Fitting a minibinder to a bacterial protein kinase

The target, a non-specific serine/threonine protein kinase from Bacillaceae (possibly a single domain of it), offers a site where aromatic and aliphatic side chains lie among aspartates, glutamates and lysines. The chemical problem is to cover the oily parts without burying charged groups that have no partner. Every structure and outcome below is a prediction from a structural model, plausible but unverified by experiment.

Target sequence: MENFFNGKISKKDLEAFEMIGDGKDGEIYKVAEDKVVKYFFKEETHQRELEAMKIGQTSAIMPRLYEFGDNYIVMEFVQGISLARHMKRHGHIDEEMTKKILFVLEEFKRLGFTRWDTEVRHMLMDENGEFKVIDHKRAFTSDSPVPTKLLKGMKKFGLTGEFLENVKNLNPELHDAWKKHK

Starting binder, a helical minibinder of 91 residues: MLSRRERAERIRRLYEEARSQGFSPFMMTIIALRLLREGVLTPREVRLFLPLVASHGPTRDDRVFAYKALRFARARSSDDDDDDDRRRRRR

Co-folded model of the target and the binder:
Amino acid sequence: MENFFNGKISKKDLEAFEMIGDGKDGEIYKVAEDKVVKYFFKEETHQRELEAMKIGQTSAIMPRLYEFGDNYIVMEFVQGISLARHMKRHGHIDEEMTKKILFVLEEFKRLGFTRWDTEVRHMLMDENGEFKVIDHKRAFTSDSPVPTKLLKGMKKFGLTGEFLENVKNLNPELHDAWKKHK
Amino acid sequence: MLSRRERAERIRRLYEEARSQGFSPFMMTIIALRLLREGVLTPREVRLFLPLVASHGPTRDDRVFAYKALRFARARSSDDDDDDDRRRRRR
Repeated sequence: MENFFNGKISKKDLEAFEMIGDGKDGEIYKVAEDKVVKYFFKEETHQRELEAMKIGQTSAIMPRLYEFGDNYIVMEFVQGISLARHMKRHGHIDEEMTKKILFVLEEFKRLGFTRWDTEVRHMLMDENGEFKVIDHKRAFTSDSPVPTKLLKGMKKFGLTGEFLENVKNLNPELHDAWKKHK
Repeated sequence: MLSRRERAERIRRLYEEARSQGFSPFMMTIIALRLLREGVLTPREVRLFLPLVASHGPTRDDRVFAYKALRFARARSSDDDDDDDRRRRRR
């Protein structure tokens, strides 16, 4: 029995479960009401994301890490909508939402990530209205002091100006720093 | 052929060994489904094993995915495996 598990899973192992996401790096399956498994196609991508997940467990912005093997990670299923979906549905980003977004970026810095950026589709609001961020394969692979991906995502909804005005009100020094790199 | 009781005892011992080795409910579910595909466990044996996994999960949510796998196993093999067991007994 024990000799049948070498720390890896296959797509056949996951056919009992619903696939809820896929991309070039792997597939995500719902395995419980509160848990997903991310199945990775490449060892390098798995190692990068797992490192970030382990380091990040001291922050509320990270999905809880339950277990992992050599090509998979079992983590919290964040049951909520993305920032992208929120912006599409509501058409604005108020000051309270801006505070939560800035908290995410500050947590990346506190955790020692070199990438202080994310995509609007990867910021998920949990049942308590707080953000959790998924897809951390690039946490240490780039230096991103300006959240260019986040700002581009907001531009698609016409909300970058509203967001930056809120940032200016909440943290003028940060706003000025970002404006120079726009 | 093993009796129903002997089969249940064998499966309980298998579960207890996996648990003592620290396999999580997720890992035990994956292993059981693999053994089903490999023909090492019958569908009936998997239907005996997965409820044990479901009843001993550390949280309610851990138990839910074992039940989901059990429903999957029942749907794929309920008719054929019952017929196969009957055919074997007729030999």

Each mutant is made from, and compared with, the best design so far, called the current lead.

1. In the computational model, do R4P and D81L tighten or loosen the complex? Neither; the modelled complex is about as tight as before. Binder position 4, in helix 1, and position 81, in a loop, make no lasting contact with the target before or after replacement, which probably explains the indifference. The starting design remains the current lead.

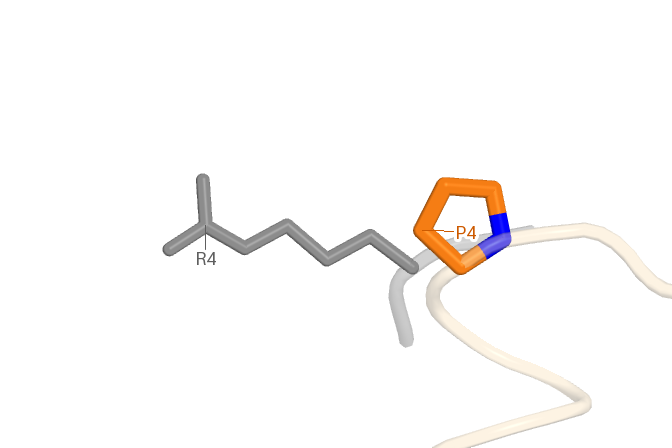
Close-up of R4P, with the old side chain gray and the new one orange; target residues, blue in other close-ups, are too distant to be drawn. Dashes in these pictures mark polar contacts in a single prediction; only those that persist from model to model count as bonds in the text.

2. Should R37Y and D61N go into the affinity-maturation round? No; they are predicted to undermine binding severely. In helix 2, binder Arg37 forms a salt bridge with target Asp13, rests against target Lys12 and hydrogen-bonds to its backbone. In helix 4, binder Asp61 touches the similarly charged target Asp34. The mutant cannot be placed reliably on the target. Tyrosine's inability to keep the salt bridge is a plausible cause, though D61N may contribute.

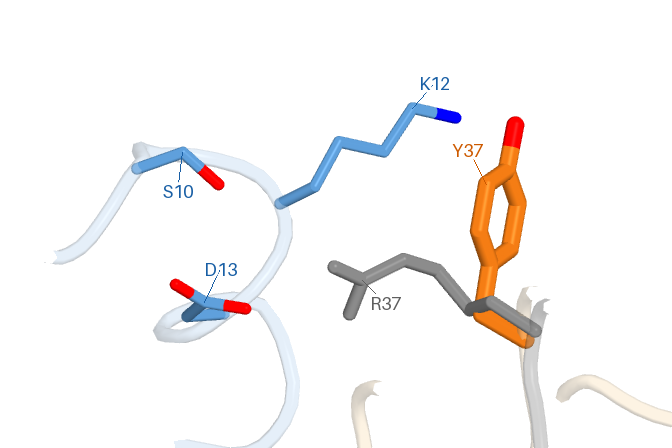
R37Y, laid onto the earlier design's pose, with target Ser10, Lys12 and Asp13.

3. Is the mutant with I31G and A73V predicted to bind more strongly than the current lead? Yes, it is computed to be stronger, and both replacements are kept. Binder Ile31, in helix 2, lies against target Met1 and Phe5, whereas glycine only grazes target Phe4. Binder Phe23 and Met28 now reach that Phe4, and binder Ile30 reaches target Phe5, although binder Arg34 loses a hydrogen bond and Asp62 and Arg76 lose salt bridges. Removing bulk may let the target's rings settle in. Binder position 73, in helix 4, has no lasting contact either way, but could act indirectly.

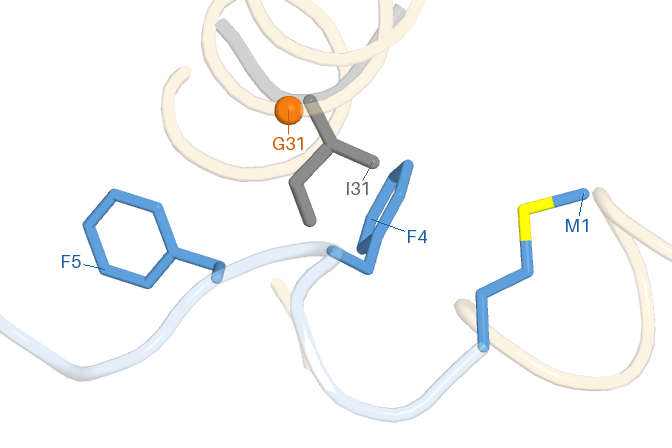
I31G with target Met1, Phe4 and Phe5.

4. Does the mutant with M28F and G31V enhance modelled binding? No, it sharply reduces predicted binding. Binder Met28 and Gly31, both in helix 2, face target Phe4, the first pressing on it and the second just brushing it. Enlarging both may crowd the ring out, but the mutant has no dependable bound structure, and neither replacement can be singled out.

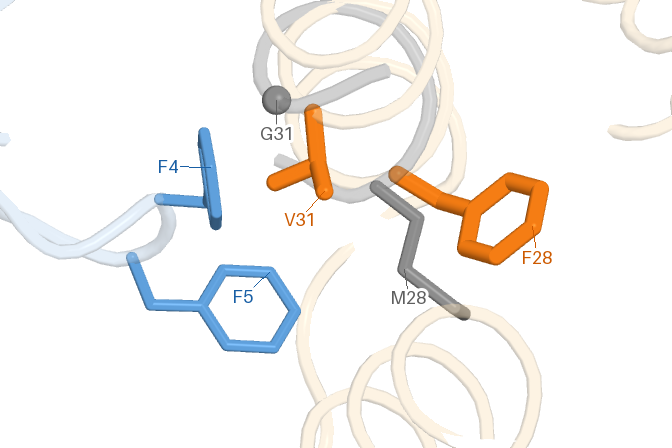
G31V and M28F with target Phe4 and Phe5.

5. In the model, do M28R and L35S tighten or loosen the complex? They loosen the modelled complex greatly. Binder Met28 and Leu35, in helix 2, both give target Phe4 a nonpolar surface. Arginine brings a charge to this oily patch, and serine is small and polar. Either could spoil the fit, though the mutant's placement is too uncertain to show how.

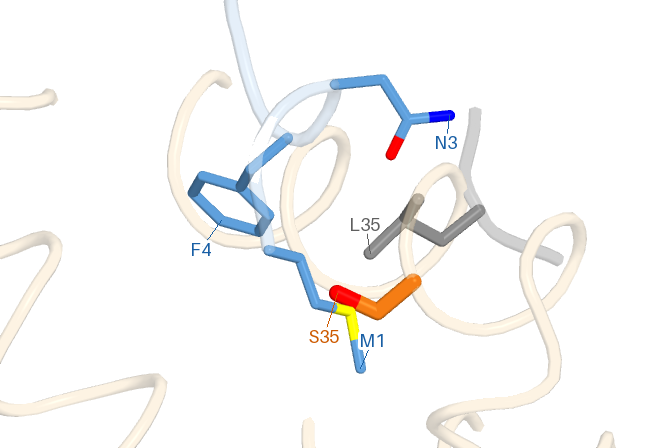
L35S, overlaid on the earlier design's pose, with target Met1, Asn3 and Phe4.

6. Should V40F go forward into affinity maturation? It is optional; predicted binding seems unaffected. Neither valine nor phenylalanine holds on to the target from this binder loop, so the larger side chain appears to gain nothing. Elsewhere, binder Asp61 loses touch with target Lys35 at no evident cost. The current lead keeps Val40.

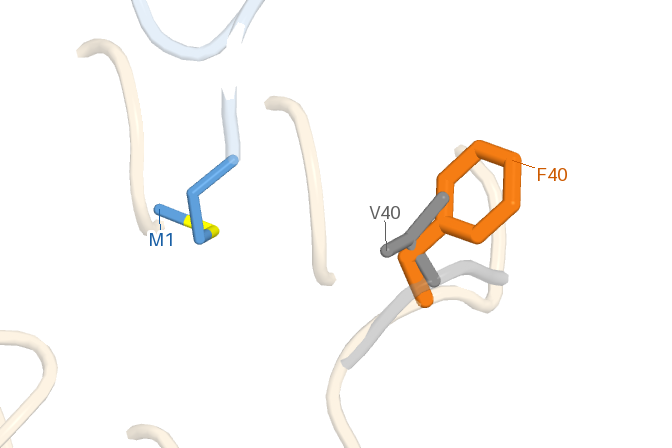
V40F with target Met1.

7. Is the mutant with R34S and L35H expected to be a stronger binder than the current lead? Yes, it is stronger in the model, and becomes the current lead. Binder Arg34, in helix 2, forms a salt bridge with target Asp13 and a hydrogen bond to the backbone of target Lys8; serine scarcely reaches Asp13. Binder His35 lies against target Phe4, as leucine does. Binder Leu14 joins in around Phe4, and binder Ile30 trades target Asp13 for Ile9. Better nonpolar packing may outweigh the lost polar bonds, but the credit belongs to the pair.

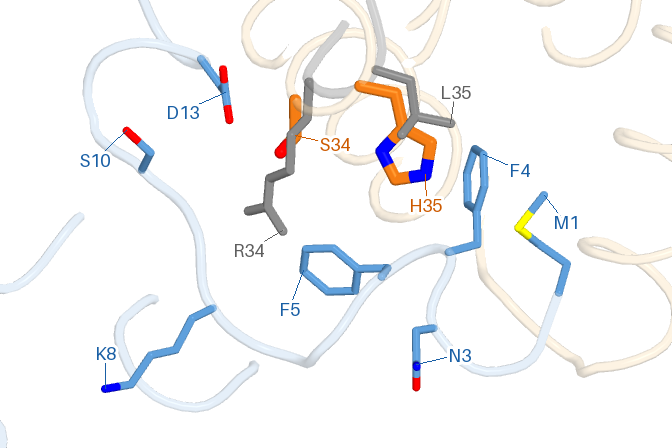
R34S and L35H with nearby target residues, including Phe4, Lys8 and Asp13.

8. Do F26L and D61E enhance predicted binding? No, they reduce it in the model. Binder Phe26, in helix 2, spans target Val37, Glu67, Tyr72 and Val74, while leucine meets only Val31 and Val74. Binder Glu61 gains a salt bridge with target Lys35 but stays near the negative target Asp34, and several neighbouring contacts shift. Losing the ring's broad coverage plausibly costs more than the bridge returns, although the replacements are not tested apart.

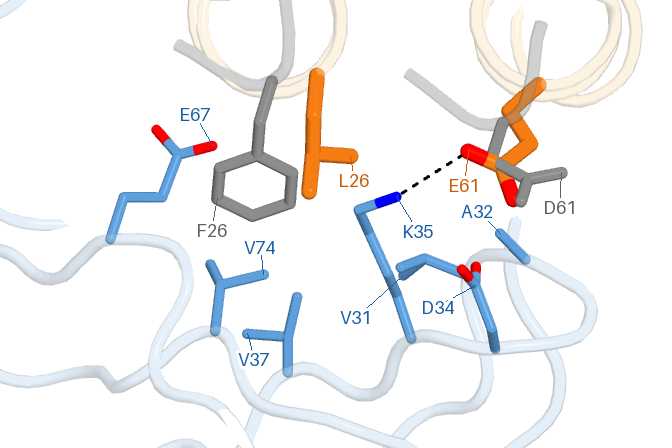
F26L and D61E with target residues including Val31, Asp34, Lys35, Val37, Glu67 and Val74.

9. Do M28Q and F65L tighten or loosen the computed complex? They are predicted to loosen it drastically. Binder Met28 touches target Phe4, and binder Phe65, in helix 4, covers target Val31, Ala32 and Lys35. No trustworthy arrangement emerges for the mutant. Glutamine's polar amide may suit Phe4 poorly, leucine may be the wrong shape for its patch, or both.

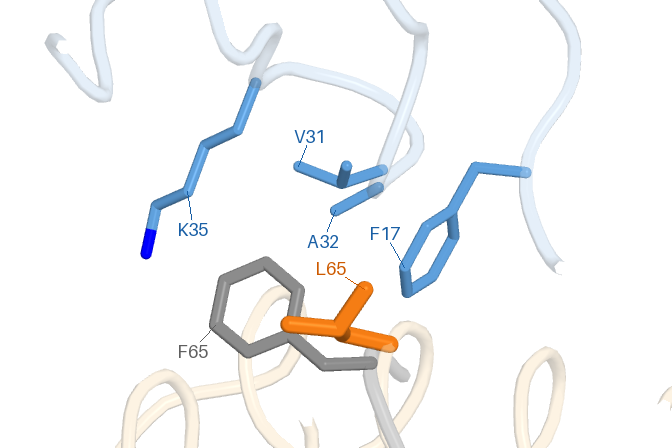
F65L, superimposed on the earlier design's pose, with target Phe17, Val31, Ala32 and Lys35.

10. Do D61K and F72M belong in the affinity-maturation round? No; computed binding falls steeply. Reversing the charge of binder Asp61 looks attractive beside target Asp34, but target Lys35 is also close and could repel a lysine. Meanwhile, F72M removes the helix 4 ring that rests on target Glu15 and Ala16. Without a reliable complex for the mutant, the cause stays open.

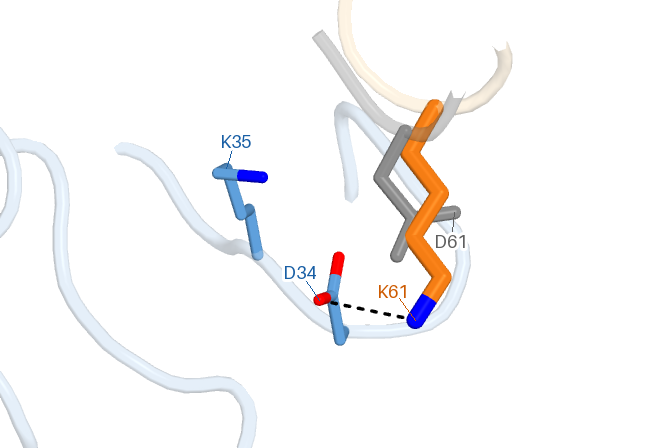
D61K with target Asp34 and Lys35.

11. Is the S24A mutant predicted to be a stronger binder than the current lead? No, it is modelled as far weaker. Binder Ser24, in the loop before helix 2, hydrogen-bonds to target Glu67, and with alanine the model finds no convincing way to dock. Since only a hydroxyl group is removed, that bond likely helps anchor the binder.

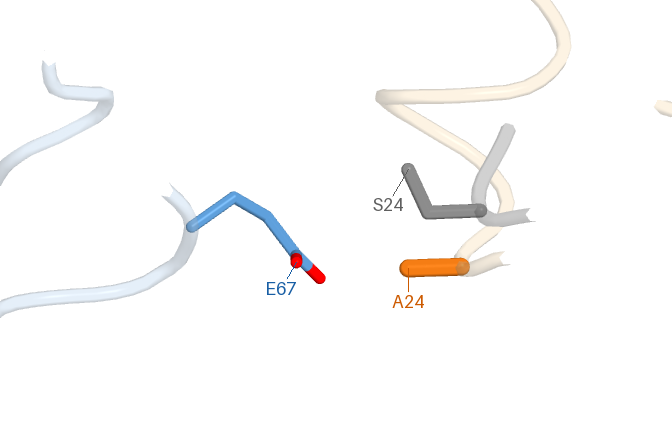
S24A with target Glu67.

12. Does the mutant with M28F and R76E enhance computed binding? No, predicted binding drops greatly, and its position on the target becomes uncertain. Binder Arg76, in helix 4, only skims target Glu15, though a glutamate there might be repelled. At binder position 28, a rigid ring may fit target Phe4 less well than flexible methionine. Met28 is a recurring suspect, but is never replaced alone.

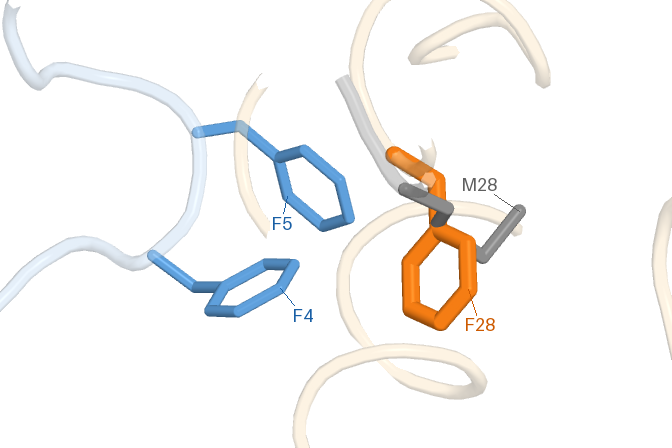
M28F with target Phe4 and Phe5.

13. In the computational model, does F65I tighten or loosen the complex? It tightens the modelled complex, and joins the current lead. Binder Ile65 keeps the contact with target Val31 and exchanges Ala32 and Lys35 for Phe17. Binder Ile30 and Asp61 also regain packing against target Asp13 and Asp34, respectively. Isoleucine, branched close to the backbone, seems to match this nonpolar patch better than a flat ring does.

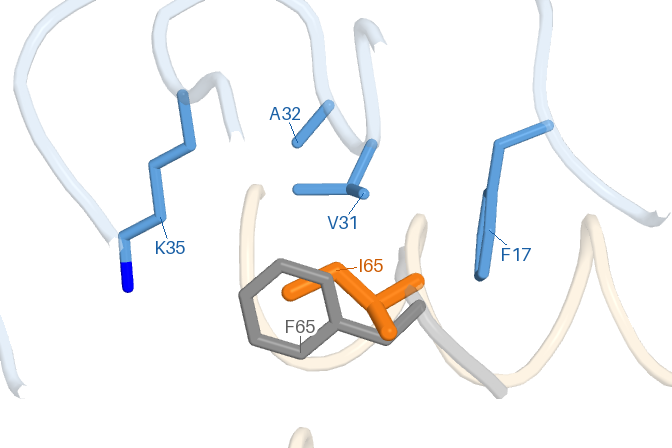
F65I with target Phe17, Val31, Ala32 and Lys35.

14. Should S24T go into the affinity-maturation round? It is optional; modelled binding hardly changes. Binder Thr24 preserves the hydrogen bond to target Glu67 and also leans against that residue, while binder Met28 slips off target Phe4. Read alongside S24A, this suggests that the hydroxyl is what matters. The current lead retains Ser24.

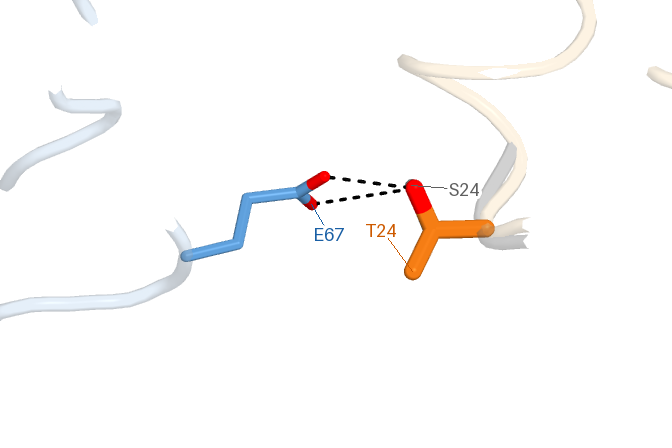
S24T with target Glu67.

15. Is the mutant with F23L and K68Q expected to bind more strongly than the current lead? No, it is predicted to be about equivalent, and is not carried forward. In the binder's loop, Leu23 meets target Phe4 and Phe5, as Phe23 does. In helix 4, binder Gln68 still lies on target Phe17, gives up packing on Val31, and moves its hydrogen bond from the backbone of target Lys30 to that of Val31. These similar roles may explain the tie, despite some packing lost elsewhere.

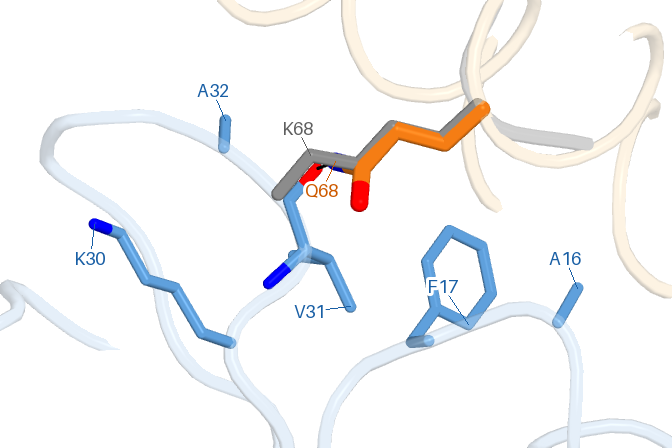
K68Q with target Ala16, Phe17, Lys30, Val31 and Ala32.

The best design overall is mutant 13, which carries I31G, R34S, L35H, F65I and A73V. It is predicted to bind far better than the start, and its interface is modelled with confidence.

Final sequence: MLSRRERAERIRRLYEEARSQGFSPFMMTIGALSHLREGVLTPREVRLFLPLVASHGPTRDDRVIAYKALRFVRARSSDDDDDDDRRRRRR

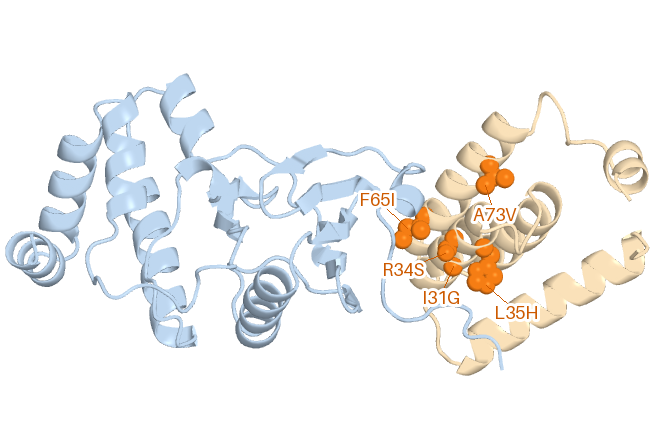
The whole final complex, with the target pale blue, the binder pale orange and the side chains that differ from the start as orange spheres.

What does this target want from a binder? The predictions favor a largely nonpolar cradle for target Phe4 and Phe5, built from binder Leu14, Ala18, Phe23, Met27, Met28, Ile30, His35 and Phe49, with Gly31 apparently leaving room and leucine tolerated at position 23. They also favor a hydroxyl at binder position 24 for target Glu67, a broad aromatic ring at 26, and isoleucine at 65 against target Phe17 and Val31. Binder Phe72 covers target Glu15 and Ala16, while binder Arg37 and Asp62 pair with target Asp13 and Lys35, respectively.

The clearest thing to avoid is losing the hydroxyl at binder position 24. Less certainly, because the evidence comes from paired replacements, the predictions disfavor bulky, charged or polar substitutes for binder Met28, a larger residue at 31, and the loss of Phe26, Arg37 or Phe72. Salt bridges alone are a poor guide here, since modelled binding can improve as they give way to nonpolar packing.